How can an antibody grip helices on which exposed aromatic and aliphatic side chains lie among charged ones? It has to cover the oily patches without leaving the polar groups short of partners. The target posing this problem is an ANR family transcriptional regulator from Pasteurellaceae, and the binder is an antibody Fv.

Target sequence: MKNQAYYDYADQAAELEKKQQYRDAALHWQLASGKAKKEINCEYATERSKFCNRMTVRPFRGEE

Starting heavy and light chains: VH: QVQLVQSGAEVKKPGASVKVSCRASGYNFAGYPLHWVRQAPGQGLEWMGWSLAYSGSTNYTQKFQGRVTLTTDTSINTAYMELSRLRPDDTAVYYCARLGLSPGHGLLIDPWGQGTLVTVSS VL: QSVLTQPPSASGSPGQSVTISCTGTSNDDFDDNYVSWYQHHPGKAPKLMIYENSKRPSGVPDRFSGSKSGNTASLTVSGLQAEDEADYYCNSLLKGLRLVFGGGTKLTVL

Folding the sequences together gives this model.
Amino acid sequence: MKNQAYYDYADQAAELEKKQQYRDAALHWQLASGKAKKEINCEYATERSKFCNRMTVRPFRGEE
Amino acid sequence: QVQLVQSGAEVKKPGASVKVSCRASGYNFAGYPLHWVRQAPGQGLEWMGWSLAYSGSTNYTQKFQGRVTLTTDTSINTAYMELSRLRPDDTAVYYCARLGLSPGHGLLIDPWGQGTLVTVSS
Amino acid sequence: QSVLTQPPSASGSPGQSVTISCTGTSNDDFDDNYVSWYQHHPGKAPKLMIYENSKRPSGVPDRFSGSKSGNTASLTVSGLQAEDEADYYCNSLLKGLRLVFGGGTKLTVL
Repeated sequence: MKNQAYYDYADQAAELEKKQQYRDAALHWQLASGKAKKEINCEYATERSKFCNRMTVRPFRGEE
Repeated sequence: QVQLVQSGAEVKKPGASVKVSCRASGYNFAGYPLHWVRQAPGQGLEWMGWSLAYSGSTNYTQKFQGRVTLTTDTSINTAYMELSRLRPDDTAVYYCARLGLSPGHGLLIDPWGQGTLVTVSS
Repeated sequence: QSVLTQPPSASGSPGQSVTISCTGTSNDDFDDNYVSWYQHHPGKAPKLMIYENSKRPSGVPDRFSGSKSGNTASLTVSGLQAEDEADYYCNSLLKGLRLVFGGGTKLTVL
């Protein structure tokens, strides 16, 4: 259970992102990145967190 | 219905440039890396690079460094691949493809655009 | 740099199973290499068949299965049908979100 911490945080982050709850999504993607064992997962989660943070400030038009 | 729709086929002479467009719909275009992949006749799939619109970041394979330029226009959810100093061996079908997440949060490259044939003939 | 090696061809009769291998040439940690498989019919875009070594996207029949052990990934196509005749590519997602493709395997249904 705890050995799946990355996927648990990533699941929560992705769901929050779908709901356009970008502040919380960015936080959960950041938490996921800290638990990633695979470098590629860490890179992806980091990019997702940065994008979600960007959406809280000046969202891109036409995004749903 | 996530879609990537590319511009039409092009015929170019050696030394020219080509700019292929890829218009995205059904997802948050600015947030996902968009990859470019080509296939020359009788050959396999060849990765060229990616762009990430929200940050302006790009990554190019060494082979195309200096000849390829990937740009985006988030106002129309469109990515562009420009390849300069064309040679006959640049004749290929060029694809855009999204790096995204699937349910269960697996990384995948999907969807793909329909492809754009670029013919370079002397 | 990174190279993924596939057999150039494979074949089987209708109803049989065929396995296509994909072997990395670098000594990368297998935890950093997700392998995907694409089916490519001429004139169409590549279609994702397997991602993250063994997961199937919605709409891909369960007769397509994937696995990875050590530095070798495998795609198995069971219950071969004429429509499975295509080129098959493995692909790996590397550091920097970079991609590398195998050379492709032409699958012939006899």

Numbering runs sequentially along each chain, and residues marked neither heavy nor light are the target's. Each step is compared with the baseline, the best design so far. All structures and outcomes here are computed predictions, plausible but never measured.

## Step 1

Problem: Is the variant with heavy Y54K and light L97W predicted to bind better?

Solution: No, it is predicted worse. In the baseline, heavy Tyr54 in CDR-H2 hydrogen-bonds to Glu47 and packs against Lys50, Phe51, Arg54 and Phe60, while light Leu97 in CDR-L3 touches Ile40. The variant has no reliable pose, and either swap could be responsible.

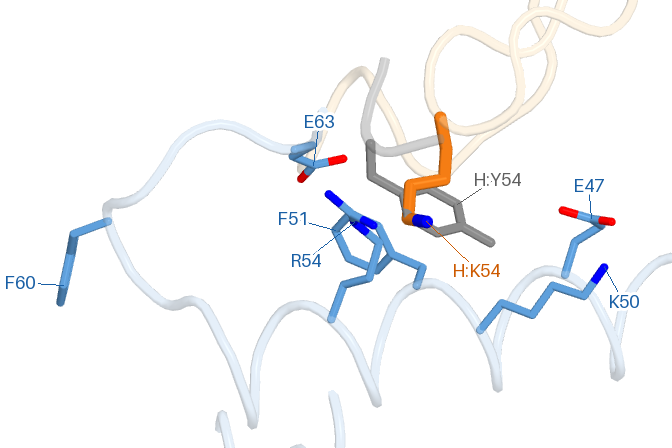
Heavy Y54K near Glu47, Phe51 and Phe60, with the old side chain gray, the new one orange and target residues blue. Throughout, dashed lines are the polar contacts of just the one model drawn; some don't hold up in repeat predictions, and the text doesn't count them.

## Step 2

Problem: Were the binder to carry heavy L52H and L99I, how would it fare?

Solution: Likely far worse. Heavy Leu52 in CDR-H2 rests against Glu47, and heavy Leu99 in CDR-H3 against Tyr44. A polar ring or an earlier branch point may fit poorly, but the variant's placement is too uncertain to tell.

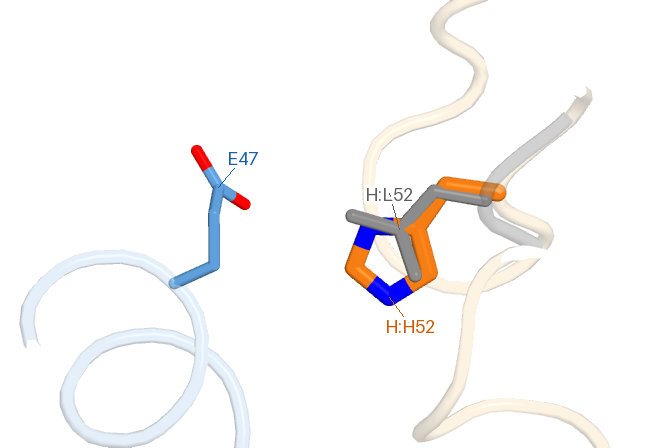
Heavy L52H beside Glu47.

## Step 3

Problem: Can light D31L with D32N be regarded as beneficial?

Solution: No, the pair is predicted to be inconsequential. Both CDR-L1 positions only graze Lys38, before and after, so their negative charges seem to contribute little. Heavy His105 loses contact with Ala10.

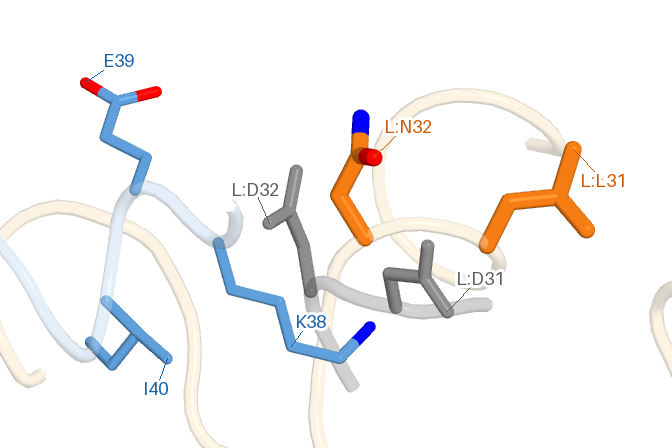
Light D31L and D32N near Lys38, Glu39 and Ile40.

## Step 4

Problem: Introduce heavy G31S and Y54H. What happens to binding?

Solution: Predicted binding falls sharply. Heavy Gly31 in CDR-H1 hydrogen-bonds to Arg48 through its backbone. Serine adds bulk there, while histidine shortens the reach of heavy 54. With no dependable pose, their effects cannot be separated.

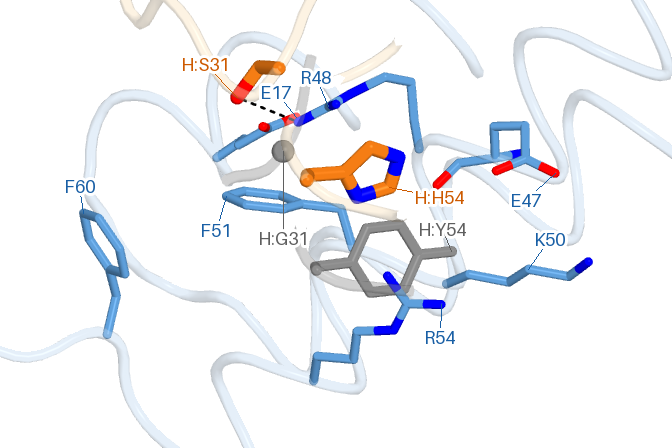
Heavy G31S and Y54H near Glu47, Arg48 and Phe51.

## Step 5

Problem: Is the variant with heavy Y54L and L99E predicted to bind better?

Solution: No, it is predicted comparable. Heavy Leu54 keeps Phe51 and Phe60 but loses the Glu47 hydrogen bond, and heavy Glu99 only brushes Tyr44. The pose shifts: heavy Leu101 leaves Trp29 and Tyr44 for Glu17, while heavy Asn28 gains Phe60 and heavy Tyr32 gains Phe51. These new contacts may offset the losses.

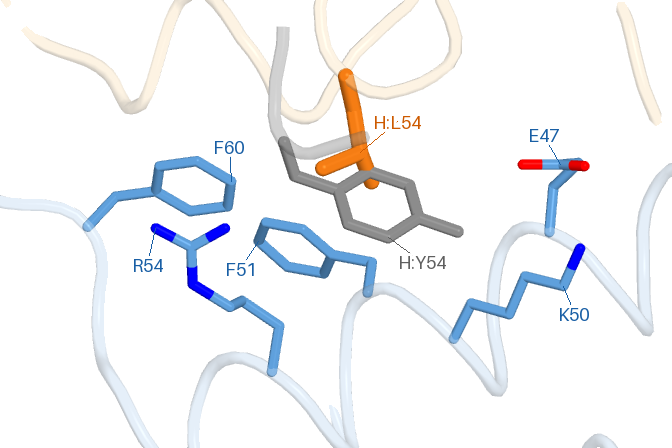
Heavy Y54L near Glu47, Phe51 and Phe60.

## Step 6

Problem: Were the binder to carry heavy Y27W, how would it fare?

Solution: Likely on par with the baseline. Either ring at this CDR-H1 position scarcely reaches Glu63. Gains and losses elsewhere may cancel: light Leu97 gains a backbone hydrogen bond to Glu43, for example, while light Tyr34 loses its bond to Tyr7.

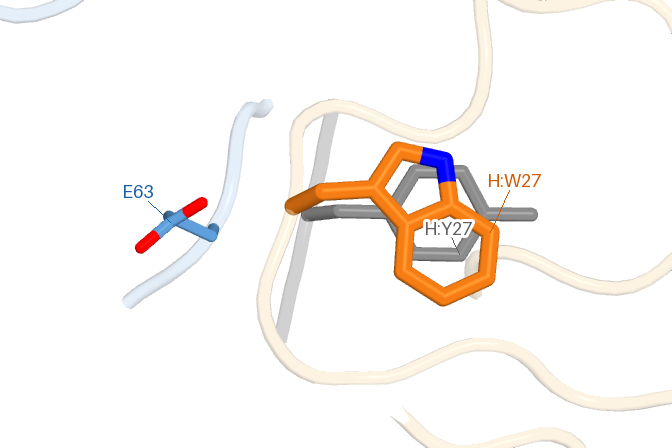
Heavy Y27W beside Glu63.

## Step 7

Problem: Can heavy Y54M be regarded as beneficial?

Solution: No, it is predicted to be detrimental, and the model finds no settled pose. This swap isolates the position. Methionine lacks the ring and hydroxyl that suit Phe51 and Glu47. So does the leucine of step 5, but it comes with a second swap and a shifted pose.

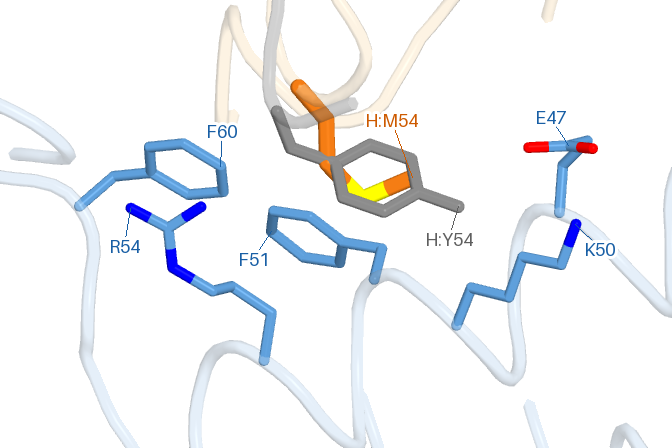
Heavy Y54M near Glu47, Phe51 and Phe60.

## Step 8

Problem: Introduce light L94F. What happens to binding?

Solution: Predicted binding decreases. Light Leu94 in CDR-L3 hardly meets Ile40, and the variant cannot be placed with confidence. So faint a contact does not explain the loss, though the ring might disturb the loop.

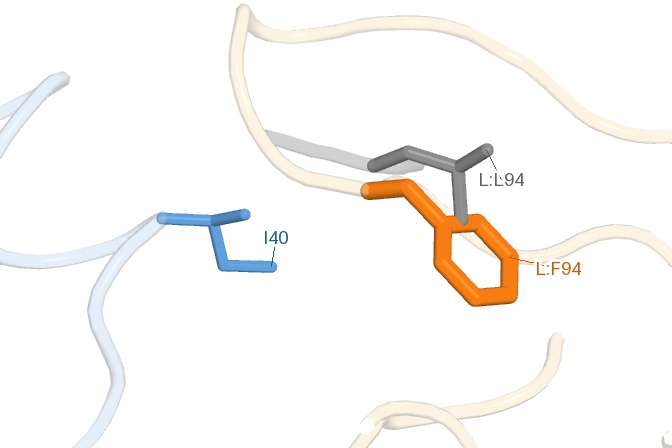
Light L94F beside Ile40.

## Step 9

Problem: Is the variant with heavy Y54E and L99K predicted to bind better?

Solution: No, it is predicted worse, with no trustworthy pose. Both swaps put charges where neutral side chains pack, one beside Glu47 and Phe51, the other beside Tyr44. Repulsion from Glu47 is possible, but neither swap can be singled out.

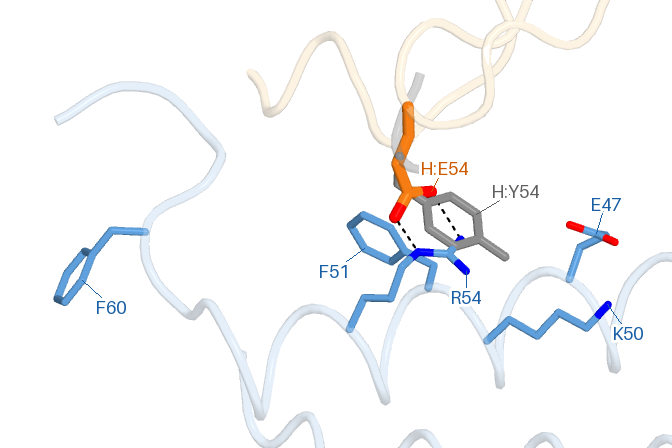
Heavy Y54E near Glu47, Lys50, Phe51 and Arg54.

## Step 10

Problem: Were the binder to carry heavy N28I and light N33I, how would it fare?

Solution: Likely better, and this becomes the baseline. In CDR-H1, heavy Asn28 packs against Phe51 and Glu63, whereas isoleucine brushes Tyr22, Phe51, Met55, Phe60 and Gly62. That largely oily patch plausibly prefers a nonpolar neighbour. Light 33 in CDR-L1 has no stable target contact either way, but could act indirectly. Heavy Leu99 loses its packing on Tyr44.

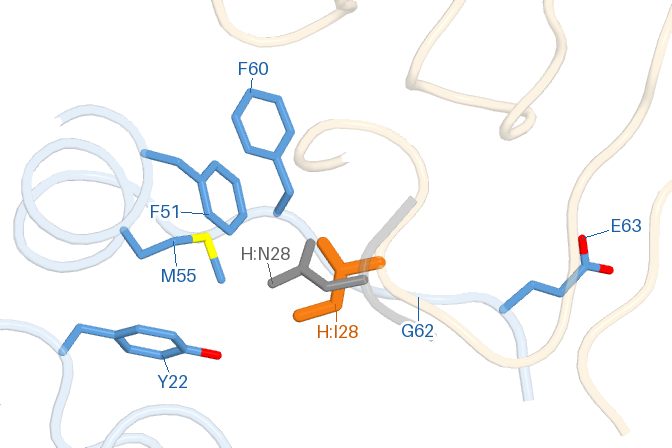
Heavy N28I near Tyr22, Phe51, Met55 and Phe60.

## Step 11

Problem: Can heavy G26H with Y54R be regarded as beneficial?

Solution: No, the pair is predicted to be strongly detrimental, leaving the pose unresolved. Heavy Gly26 in CDR-H1 only skims Glu63, but its flexibility may matter. Arginine at heavy 54 replaces the well-packed tyrosine with a positive charge near Lys50 and Arg54. Either change could hurt.

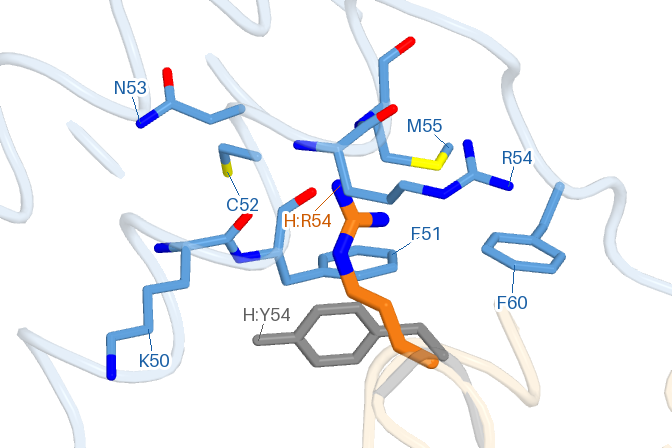
Heavy Y54R near Lys50, Phe51 and Arg54, with the variant laid onto the earlier design's pose.

## Step 12

Problem: Introduce heavy G31A and L52F. What happens to binding?

Solution: Predicted binding falls sharply. Heavy Ala31 keeps the backbone bond to Arg48 and adds Phe51, and heavy Phe52 still lies against Glu47. Heavy Tyr54 loses its packing on Glu47, which might reflect crowding, but the contacts hardly explain so large a drop.

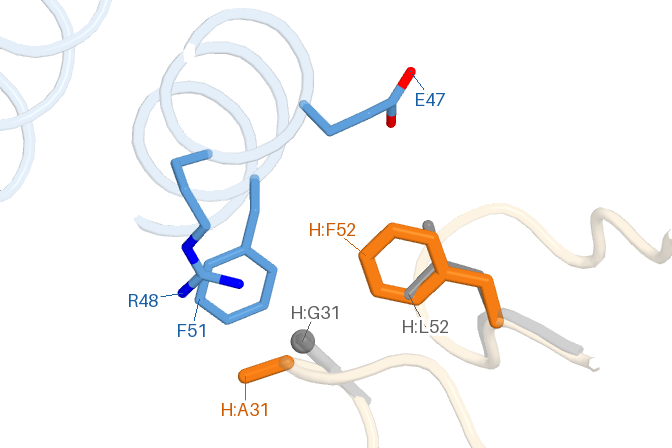
Heavy G31A and L52F near Glu47, Arg48 and Phe51.

## Step 13

Problem: Is the heavy L101F variant predicted to bind better?

Solution: Yes, it is predicted better and becomes the baseline. In CDR-H3, leucine touches Trp29 and Tyr44, while phenylalanine also reaches Tyr7, Ala10 and Ala14. The broad ring probably fills this hydrophobic hollow more completely. Heavy His105 gives up Ala10 and Asp11, but heavy Pro103 gains Ala14, heavy Tyr32 hydrogen-bonds to Arg48, and heavy Tyr54 bonds to the Glu47 backbone.

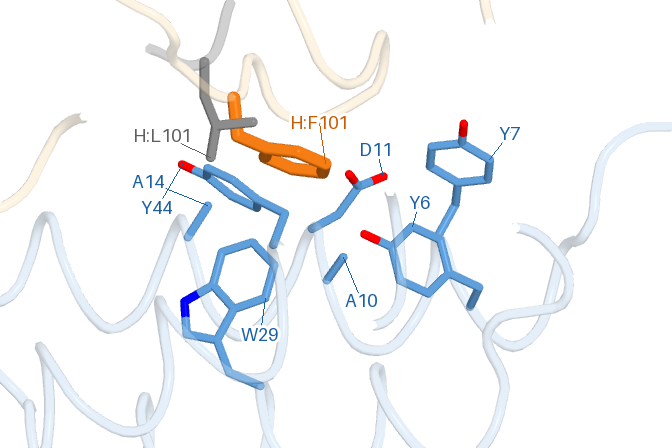
Heavy L101F among Tyr7, Ala10, Ala14, Trp29 and Tyr44.

## Step 14

Problem: Were the binder to carry heavy P33F and light L97F, how would it fare?

Solution: Likely better, so both swaps enter the baseline. Heavy Pro33 in CDR-H1 has no lasting target contact, whereas phenylalanine packs against Tyr44 and Glu47. Light 97 goes from grazing Ile40 and Glu43 to packing against both, and against Tyr44. The two rings seem to fill spare room around Tyr44, though their separate contributions are unknown.

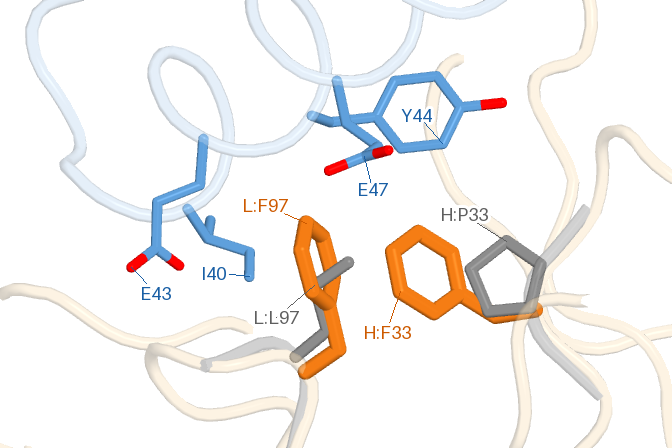
Heavy P33F and light L97F near Ile40, Glu43, Tyr44 and Glu47.

## Step 15

Problem: Can heavy G104P with light D31W be regarded as beneficial?

Solution: No, the pair is predicted to be inconsequential. Proline has no backbone NH, and heavy 104 in CDR-H3 loses its hydrogen bond to Asp11. Light 31 loses its backbone bond to Lys38, and the tryptophan finds no steady partner. Heavy Pro103 now packs against Asp11, perhaps compensating.

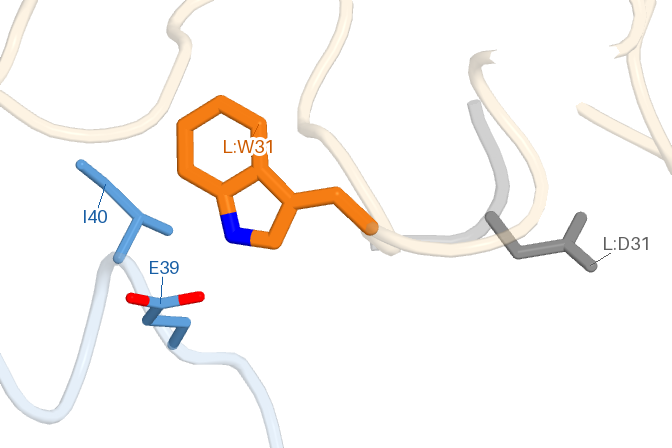
Light D31W near Glu39 and Ile40, with the old binder laid onto the new pose.

## Step 16

Problem: Introduce heavy A30N and L107F. What happens to binding?

Solution: Predicted binding decreases. Heavy 30 in CDR-H1 still touches Phe60, and heavy 107 in CDR-H3 adds Ile40 and Asn41 to Tyr44. Light Lys95 also gains a salt bridge to Glu39. However, heavy Ile28 loses Met55, heavy Thr74 loses Phe60, and heavy Tyr32 loses its bond to Arg48. Gains at one end may come at the other's expense.

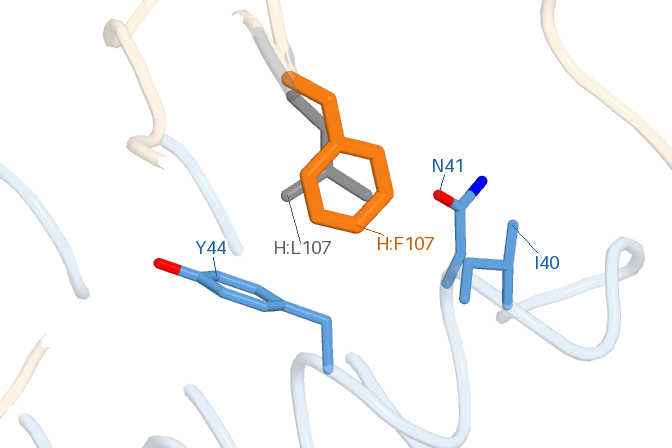
Heavy L107F near Ile40, Asn41 and Tyr44.

## What the target wants

The best design comes from step 14 and carries heavy N28I, P33F and L101F with light N33I and L97F. It is predicted to be far better than the start, with a confidently modelled interface.

Final sequences: VH: QVQLVQSGAEVKKPGASVKVSCRASGYIFAGYFLHWVRQAPGQGLEWMGWSLAYSGSTNYTQKFQGRVTLTTDTSINTAYMELSRLRPDDTAVYYCARLGFSPGHGLLIDPWGQGTLVTVSS VL: QSVLTQPPSASGSPGQSVTISCTGTSNDDFDDIYVSWYQHHPGKAPKLMIYENSKRPSGVPDRFSGSKSGNTASLTVSGLQAEDEADYYCNSLLKGFRLVFGGGTKLTVL

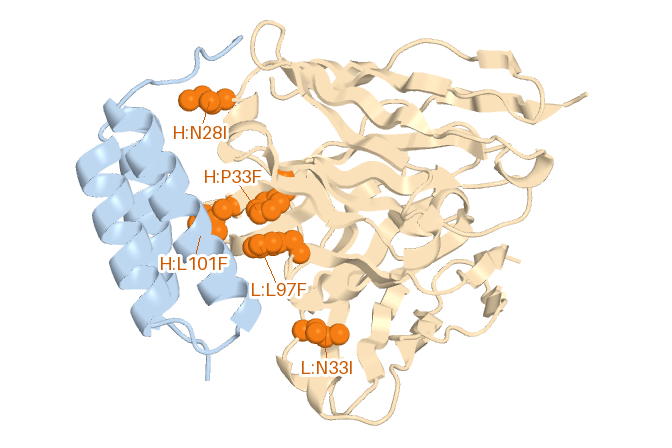
The final complex, with the target pale blue, the binder pale orange and side chains that differ from the start as orange spheres.

The predictions favor aromatic packing around Tyr44. The clearest case is phenylalanine at heavy 101, which also reaches Tyr7 and Trp29, followed by the phenylalanine pair at heavy 33 and light 97. They also favor tyrosine at heavy 54, bonding to Glu47 while covering Phe51 and Phe60, and, less certainly, a nonpolar heavy 28 beside Met55. Hydrogen bonds complete the modelled interface: heavy Gly31 and Tyr32 to Arg48, light Tyr34 to Tyr7 and Asn41, and the light Gly96 backbone to Glu43.

They discourage methionine at heavy 54 and phenylalanine at light 94. Charges at heavy 54, side chains at heavy 31 and rings at heavy 52 also fare badly, though only in paired swaps. Extra bulk appears to help where it fills an open hydrophobic space and leaves the wider interface seated.